Mutations in an antibody Fv directed at an HPP family protein

The target is an HPP family protein from Alcanivoracaceae, possibly a single domain of it: MKRIPAISALMTPFPWHLEASGTVAQARTLMMRQGIHHLPVTDSEHQVIGLVTLAALPDTPDALVDWVETVPCVDAHMRADQVLEMMAESHQSVVVIVHHDRLAGIFTWTDVCERFADHLREPFLPPDGDDAA

The starting Fv, numbered sequentially along each chain, is the first reference: VH: EVKLVESEGGLVQPGSSMKFSCTASGFTYELAIEAWVRQVPGKGLEWVANILVELDVIDYLDSLKSRFIISRDNAKNILYLQMSSLKSEDTATYYCARAEERGLLDYWGQGTTLTVSS VL: DIVMTQSQKFMSTSVGDRVSVTCKASQNINNNLAWYQQKPGQSPKALIYSADIRASGVPDRFTGSGSGTDFTLTINNVQSEDLAYFCQQFKYRKFTFGGGTKLEIK

In silico complex, binder last:
């Protein structure tokens, strides 16, 4: 039986995030400085409240919580192939990864593209058969 | 405060096995990356392996994955490194280290020395 | 895997100087880069993460810059305890260190 990894094996842990007590200005500054388009928003206990997207955030002094959108959350142990199918079927470009409802990671179509590009750069490997036993 | 303490080092012969442990304490949040990083005397740092705590996601330096095994007792907060088929090139100081945010290894043990010599 | 290159293994300098330590990644790592200082007989100490953010308690004489593949640690007012500096990338949960740059204080 072939082993399909959990999504936690493909994610990069410790995503940038802000607490809901922050401001839109803080979120925009963080996302622009770090070159990211999606930012998880949490409470003070790392529980995921939702997500903000840079393109949807105006330049405003408003509270961040007023702009948070619902985001798909998946458990860190969910199989990666199931997460990818869900993203493709639902046209979701981002999913938040949780462990016991706390923020554990983020996974985006950019991550898929980067990992696939890295896979294509791997050196030639001889065939090793269908199942190594 | 977060504290990391490695087990005692040793002198072994080529082909032998050795196991290091690292006890972590003082942390307040359990999601972290714990890693082994080694350093040949007078040389640079070389990452050996890491584990995503609680989720048990493991990564190795490719050249070592056939001989080295990282594991963790999550109940006791002890990180392990099992090393087999040891070679003279494995002689180094081995550090355990911990990253709690953004992949920055903020916390380091004092290091423990492995010597592989005939 | 991503290879991190610090092309200068040794740099000669004097107390009070301004020096720049460079690091090059074999592929784009965005800003996923950290810098560490190591003094003789001690464990490494974190200085900079995310290319330009100082770790807690790190004096402002240490400044990080760069993105993509080319990164620089600038050290103002070099002191006698400034010995070795390592860059480190973290992408896809793997840590890769540069070979290190040792300052030779004259």

All structures and outcomes described here reflect a model's prediction of the interface rather than laboratory measurement.

The binder with VH L55H and G103W is predicted to be weaker than the reference. VH L55 rests against target A76 and H99, whereas histidine leaves A76, reaches S8 and hydrogen-bonds to H77. VH W103 meets target W16, but VH R102 and VL S50 lose their packing there, so the new ring may simply displace existing partners. Neither mutation is kept.

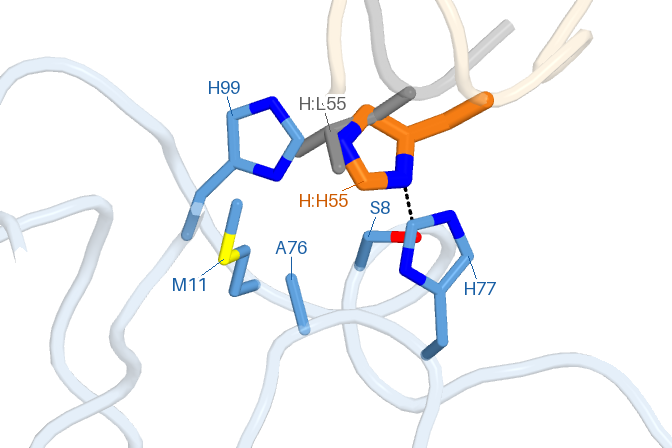
VH L55H near target S8, M11, A76, H77 and H99, with the old side chain gray, the new one orange and target residues blue. Each close-up shows one of several predicted models, with close polar atoms joined by dashes; the description keeps to bonds found in a majority of the models.

When VH E54P and R102H are introduced, predicted affinity rises. Proline packs against target H99, which glutamate only grazed, and histidine takes over arginine's contact with target W16. VH L31 also gains target F14, while VL S50 loosens from W16. Compact rings may suit these aromatic partners, although the two contributions cannot be separated. This variant becomes the reference.

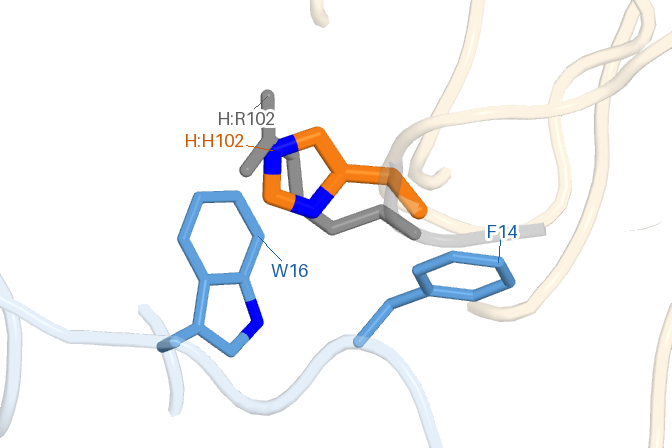
VH R102H beside target F14 and W16.

VH L31F with VL N31G, S50T and I53V is modelled as unfavorable. VH F31 keeps target A104 but exchanges F14 for H99. In VL, G31 has no side chain to maintain the hydrogen bond to target Q34, T50 gains packing on target W16, and V53 loses already marginal contacts. The lost F14 and Q34 interactions may outweigh the gains, and the reference stands.

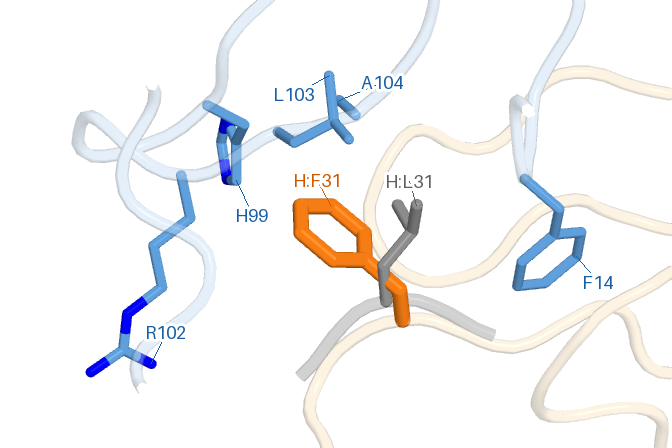
VH L31F among target F14, H99, R102, L103 and A104.

The VH E30Y, L31Y, I33V and L52Y variant is predicted to engage the target far less strongly than the reference. VH Y30 trades a salt bridge to target R102 for packing and a hydrogen bond to target H99. VH Y31 loses leucine's packing on target F14 and A104, while VH V33 retains F14 and VH Y52 reaches target P13. VH V57 separates from target S8 and A9, suggesting that three tyrosines fit poorly together. All four mutations are discarded.

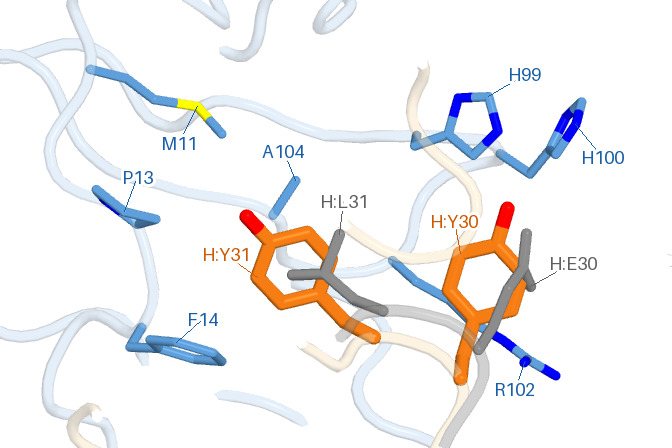
VH L31Y and E30Y with target M11, P13, F14, H99, H100, R102 and A104.

The predicted effect of VH L31Y, V57L and H102L with VL F90L is much weaker binding. In the reference, the three VH positions contact target F14 and A104, S8 and A9, and W16, respectively, and VL F90 brushes target P13. The variant cannot be placed reliably on the target, so no new contacts explain the decline. It is set aside.

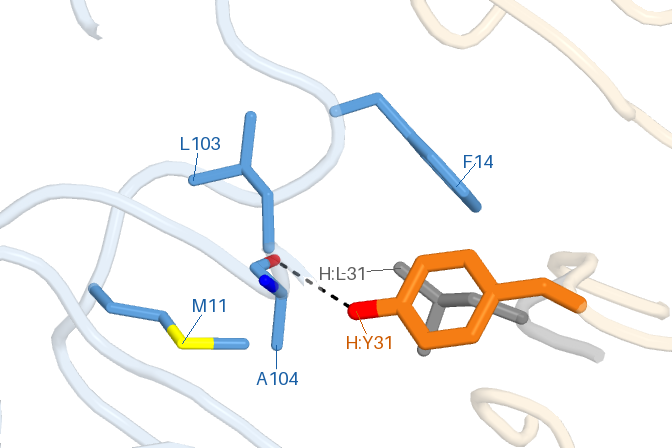
VH L31Y with target M11, F14, L103 and A104.

For VH Y29F, P54E, H102E and L104V, the computed change in binding is a large decrease. VH F29 still lies against target H46, VH E102 keeps target W16 and adds a hydrogen bond to it, and VH 104 has no stable contact in either form. VH E54 gives up proline's packing on target H99. These modest differences do not explain so large a drop, and the reference is retained.

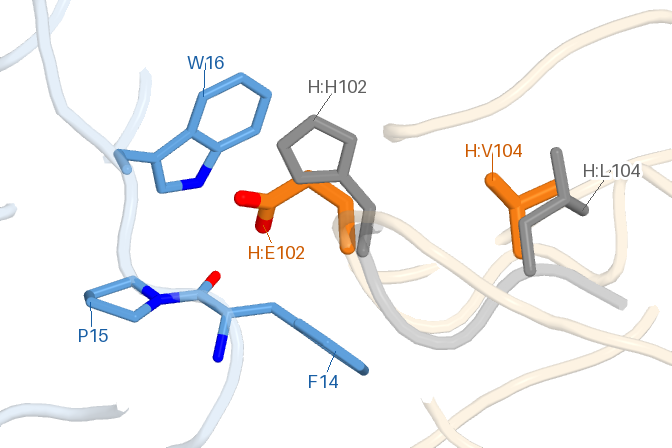
VH H102E and L104V with target F14, P15 and W16.

The binder with VH A32L and I33Y is expected to be weaker than the reference. VH L32, like alanine, only skims target F14, while VH Y33 extends from F14 to target P13. However, VH Y29 loses target H46 and VH L31 loses F14. The added bulk may unsettle neighboring residues in CDR-H1, and the pair is dropped.

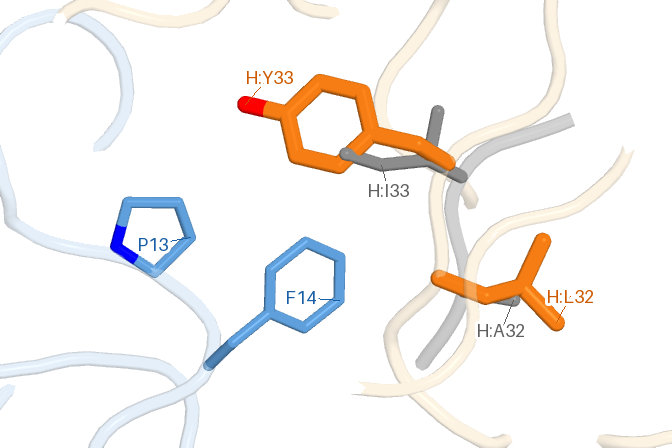
VH I33Y and A32L beside target P13 and F14.

When VH Y29K, P54E and L55F are combined with VL Y92R, predicted affinity roughly holds. VH K29 loses target H46 and VH E54 loosens from target H99, but VH F55 adds target S8, M11 and H77 to leucine's contacts. VL R92 replaces a hydrogen bond to target D118 with salt bridges to E114 and D118, while lying near the positively charged target R115. Gains and losses may cancel, and the reference is unchanged.

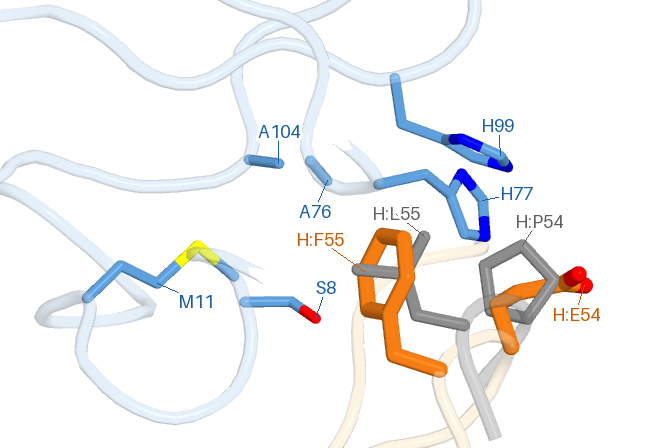
VH L55F and P54E with target S8, M11, A76, H77, H99 and A104.

VH L55V and V57L with VL N31F and I53V are modelled as strongly unfavorable. The shorter VH V55 moves from target A76 and H99 to S8 and H77, and VH L57 keeps target A9 but not S8. VL F31 exchanges a hydrogen bond to target Q34 for packing on R33, while VL V53 remains peripheral. VL Y92 also loses target R115 and D118. The cost may be spread across both chains, and nothing is carried forward.

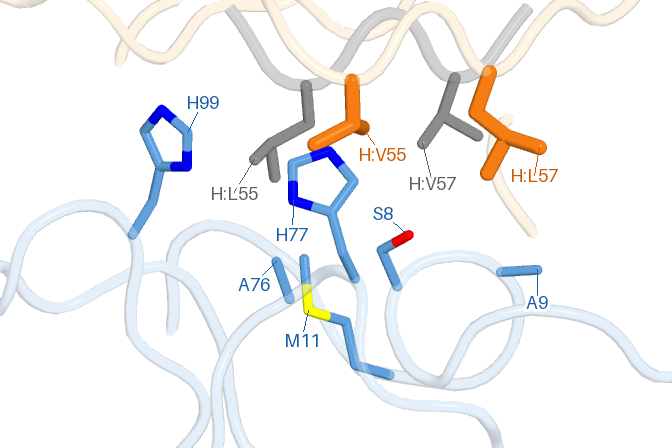
VH L55V and V57L with target S8, A9, M11, A76, H77 and H99.

The variant carrying VH G103N and VL S50D, F90L and R93H is predicted to engage the target less strongly than the reference. VH N103 and VL L90 lose faint contacts with target F14 and P13, respectively, while VL D50 closes on target W16. VL H93 preserves packing on target A9 and P13 but shifts its hydrogen bond from the backbone of A9 to that of M11. Removing a positive charge near target R115 is evidently not enough in this combination, which is discarded.

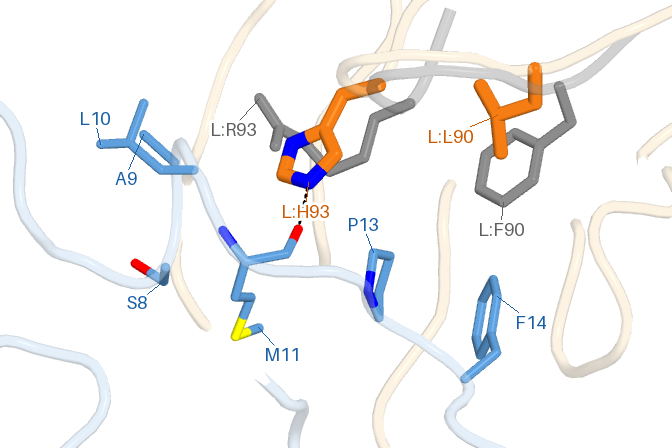
VL R93H and F90L with target S8, A9, L10, M11, P13 and F14.

The expected effect of VH I33M and A99M with VL N31M and Y92N is stronger binding. VH M33 preserves packing on target F14, and VH M99 adds a contact there that alanine scarcely made. Flexible, nonpolar methionines plausibly fit well around this ring. VL M31 trades the hydrogen bond to target Q34 for packing on R33, and VL N92 releases target R115 and D118. VH E30 also gains packing on target H99 and a hydrogen bond to H100. No single mutation can be credited, and all four enter the reference.

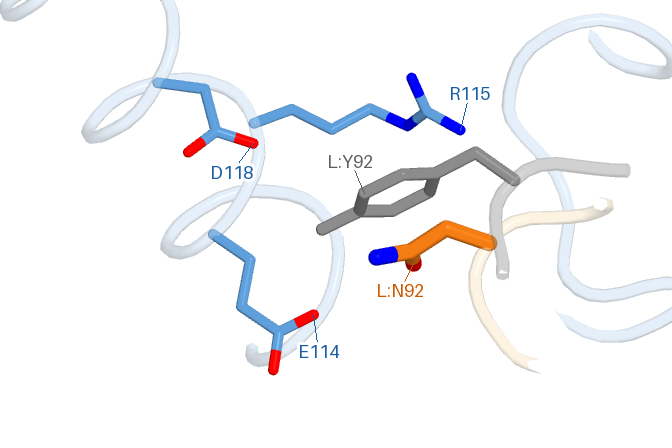
VL Y92N with target E114, R115 and D118.

For VH E101T with VL N32W, the computed change in binding is a decrease. VL N32 hydrogen-bonds to target W16 and Q34, whereas tryptophan only packs against W16. VL N30 also loses Q34, and VH H102 moves from W16 to target P13 and F14. VH T101 forfeits only glancing contacts with target H17 and H46, so disruption of the polar network seems the likelier cause. The reference stands.

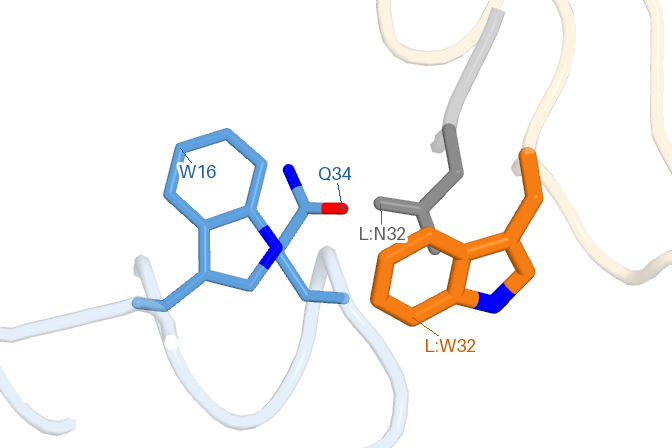
VL N32W beside target W16 and Q34.

The binder with VH Y29M, A32S and L52T plus VL N30Y is predicted to be far weaker than the reference. None of the new VH residues makes a lasting contact, which removes packing on target H46, P13 and F14 and a hydrogen bond to the target L103 backbone. VL Y30 lies against target Q34 and G35 but lacks asparagine's bond to the Q34 backbone. The binder shifts on the target, perhaps because several anchors go at once. The variant is dropped.

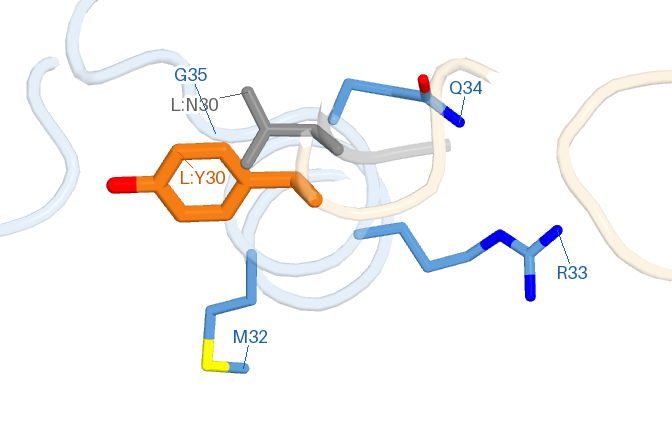
VL N30Y with target M32, R33, Q34 and G35.

When VH L31I and VL M31T, N32T and D52W are introduced, predicted affinity falls sharply. VH I31 adds target F14 to its A104 contact, and VL T31 swaps packing on target R33 for a hydrogen bond to Q34. However, VL T32 loses the bonds to target W16 and Q34, VL W52 replaces the R33 salt bridge with packing, and VL S50 stops hydrogen-bonding to R33. These polar losses probably dominate, and the reference is retained.

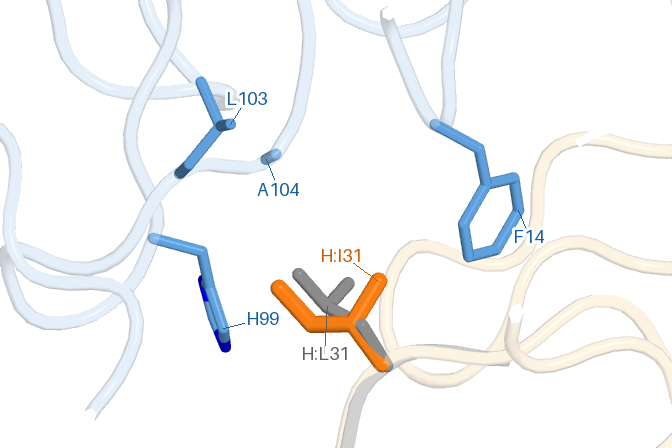
VH L31I among target F14, H99, L103 and A104.

VH Y29N, P54S and L55I with VL Y49N are modelled as roughly neutral. VH N29 hydrogen-bonds to target H46 instead of packing there, VH S54 loosens from target H99, and VH I55 keeps H99 while exchanging target S8 and A76 for H77. VL N49 loses only a light touch on target W16. New packing by VH L31 on target H17 and H46 may help offset the losses. These mutations are not adopted.

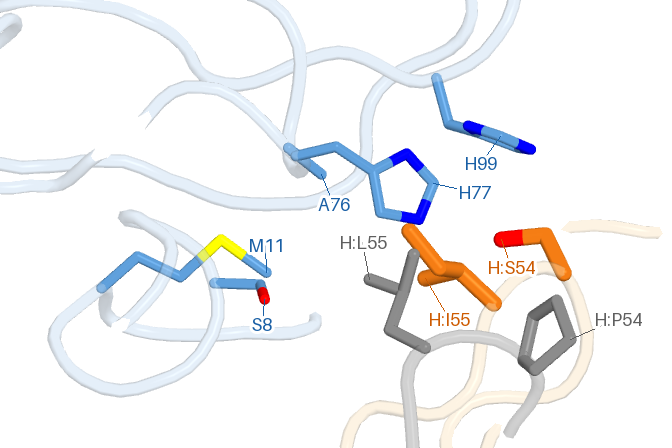
VH L55I and P54S with target S8, M11, A76, H77 and H99.

The best design carries VH I33M, E54P, A99M and R102H with VL N31M and Y92N. Its interface is modelled with confidence, and it is predicted to bind far better than the starting Fv: VH: EVKLVESEGGLVQPGSSMKFSCTASGFTYELAMEAWVRQVPGKGLEWVANILVPLDVIDYLDSLKSRFIISRDNAKNILYLQMSSLKSEDTATYYCARMEEHGLLDYWGQGTTLTVSS VL: DIVMTQSQKFMSTSVGDRVSVTCKASQNINMNLAWYQQKPGQSPKALIYSADIRASGVPDRFTGSGSGTDFTLTINNVQSEDLAYFCQQFKNRKFTFGGGTKLEIK

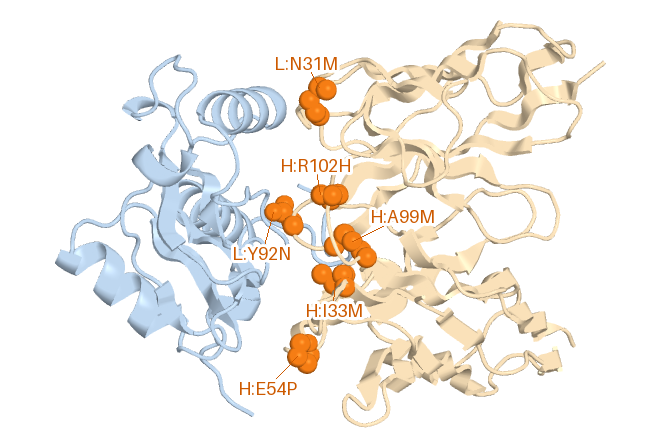
The final complex, with the target pale blue, the binder pale orange and side chains that differ from the start as orange spheres.

The predictions favor nonpolar side chains of moderate size around target P13 and F14, supplied by VH M33, L52 and M99, with VH H102 against target W16. VH P54 and L55 cover target H99, VH L31 meets target A104, and VH V57 meets target S8 and A9. VH Y29 and E30 and VL R93 add hydrogen bonds to target L103, H100 and A9, respectively. Around target W16, R33 and Q34, the preference is for small polar residues at VL N30, N32 and S50, an acid at VL D52 to pair with R33, and VL M31 packed alongside.

VH 29, 54 and 55 tolerate change in some combinations, and the contacts of VL Y92 appear dispensable. The predictions argue against aromatic residues at VH 31, 33 and 52, and against trading the hydrogen bonds or salt bridge at VL 30, 32 and 52 for bulky rings. Because every variant combines mutations, these preferences for individual positions remain inferences.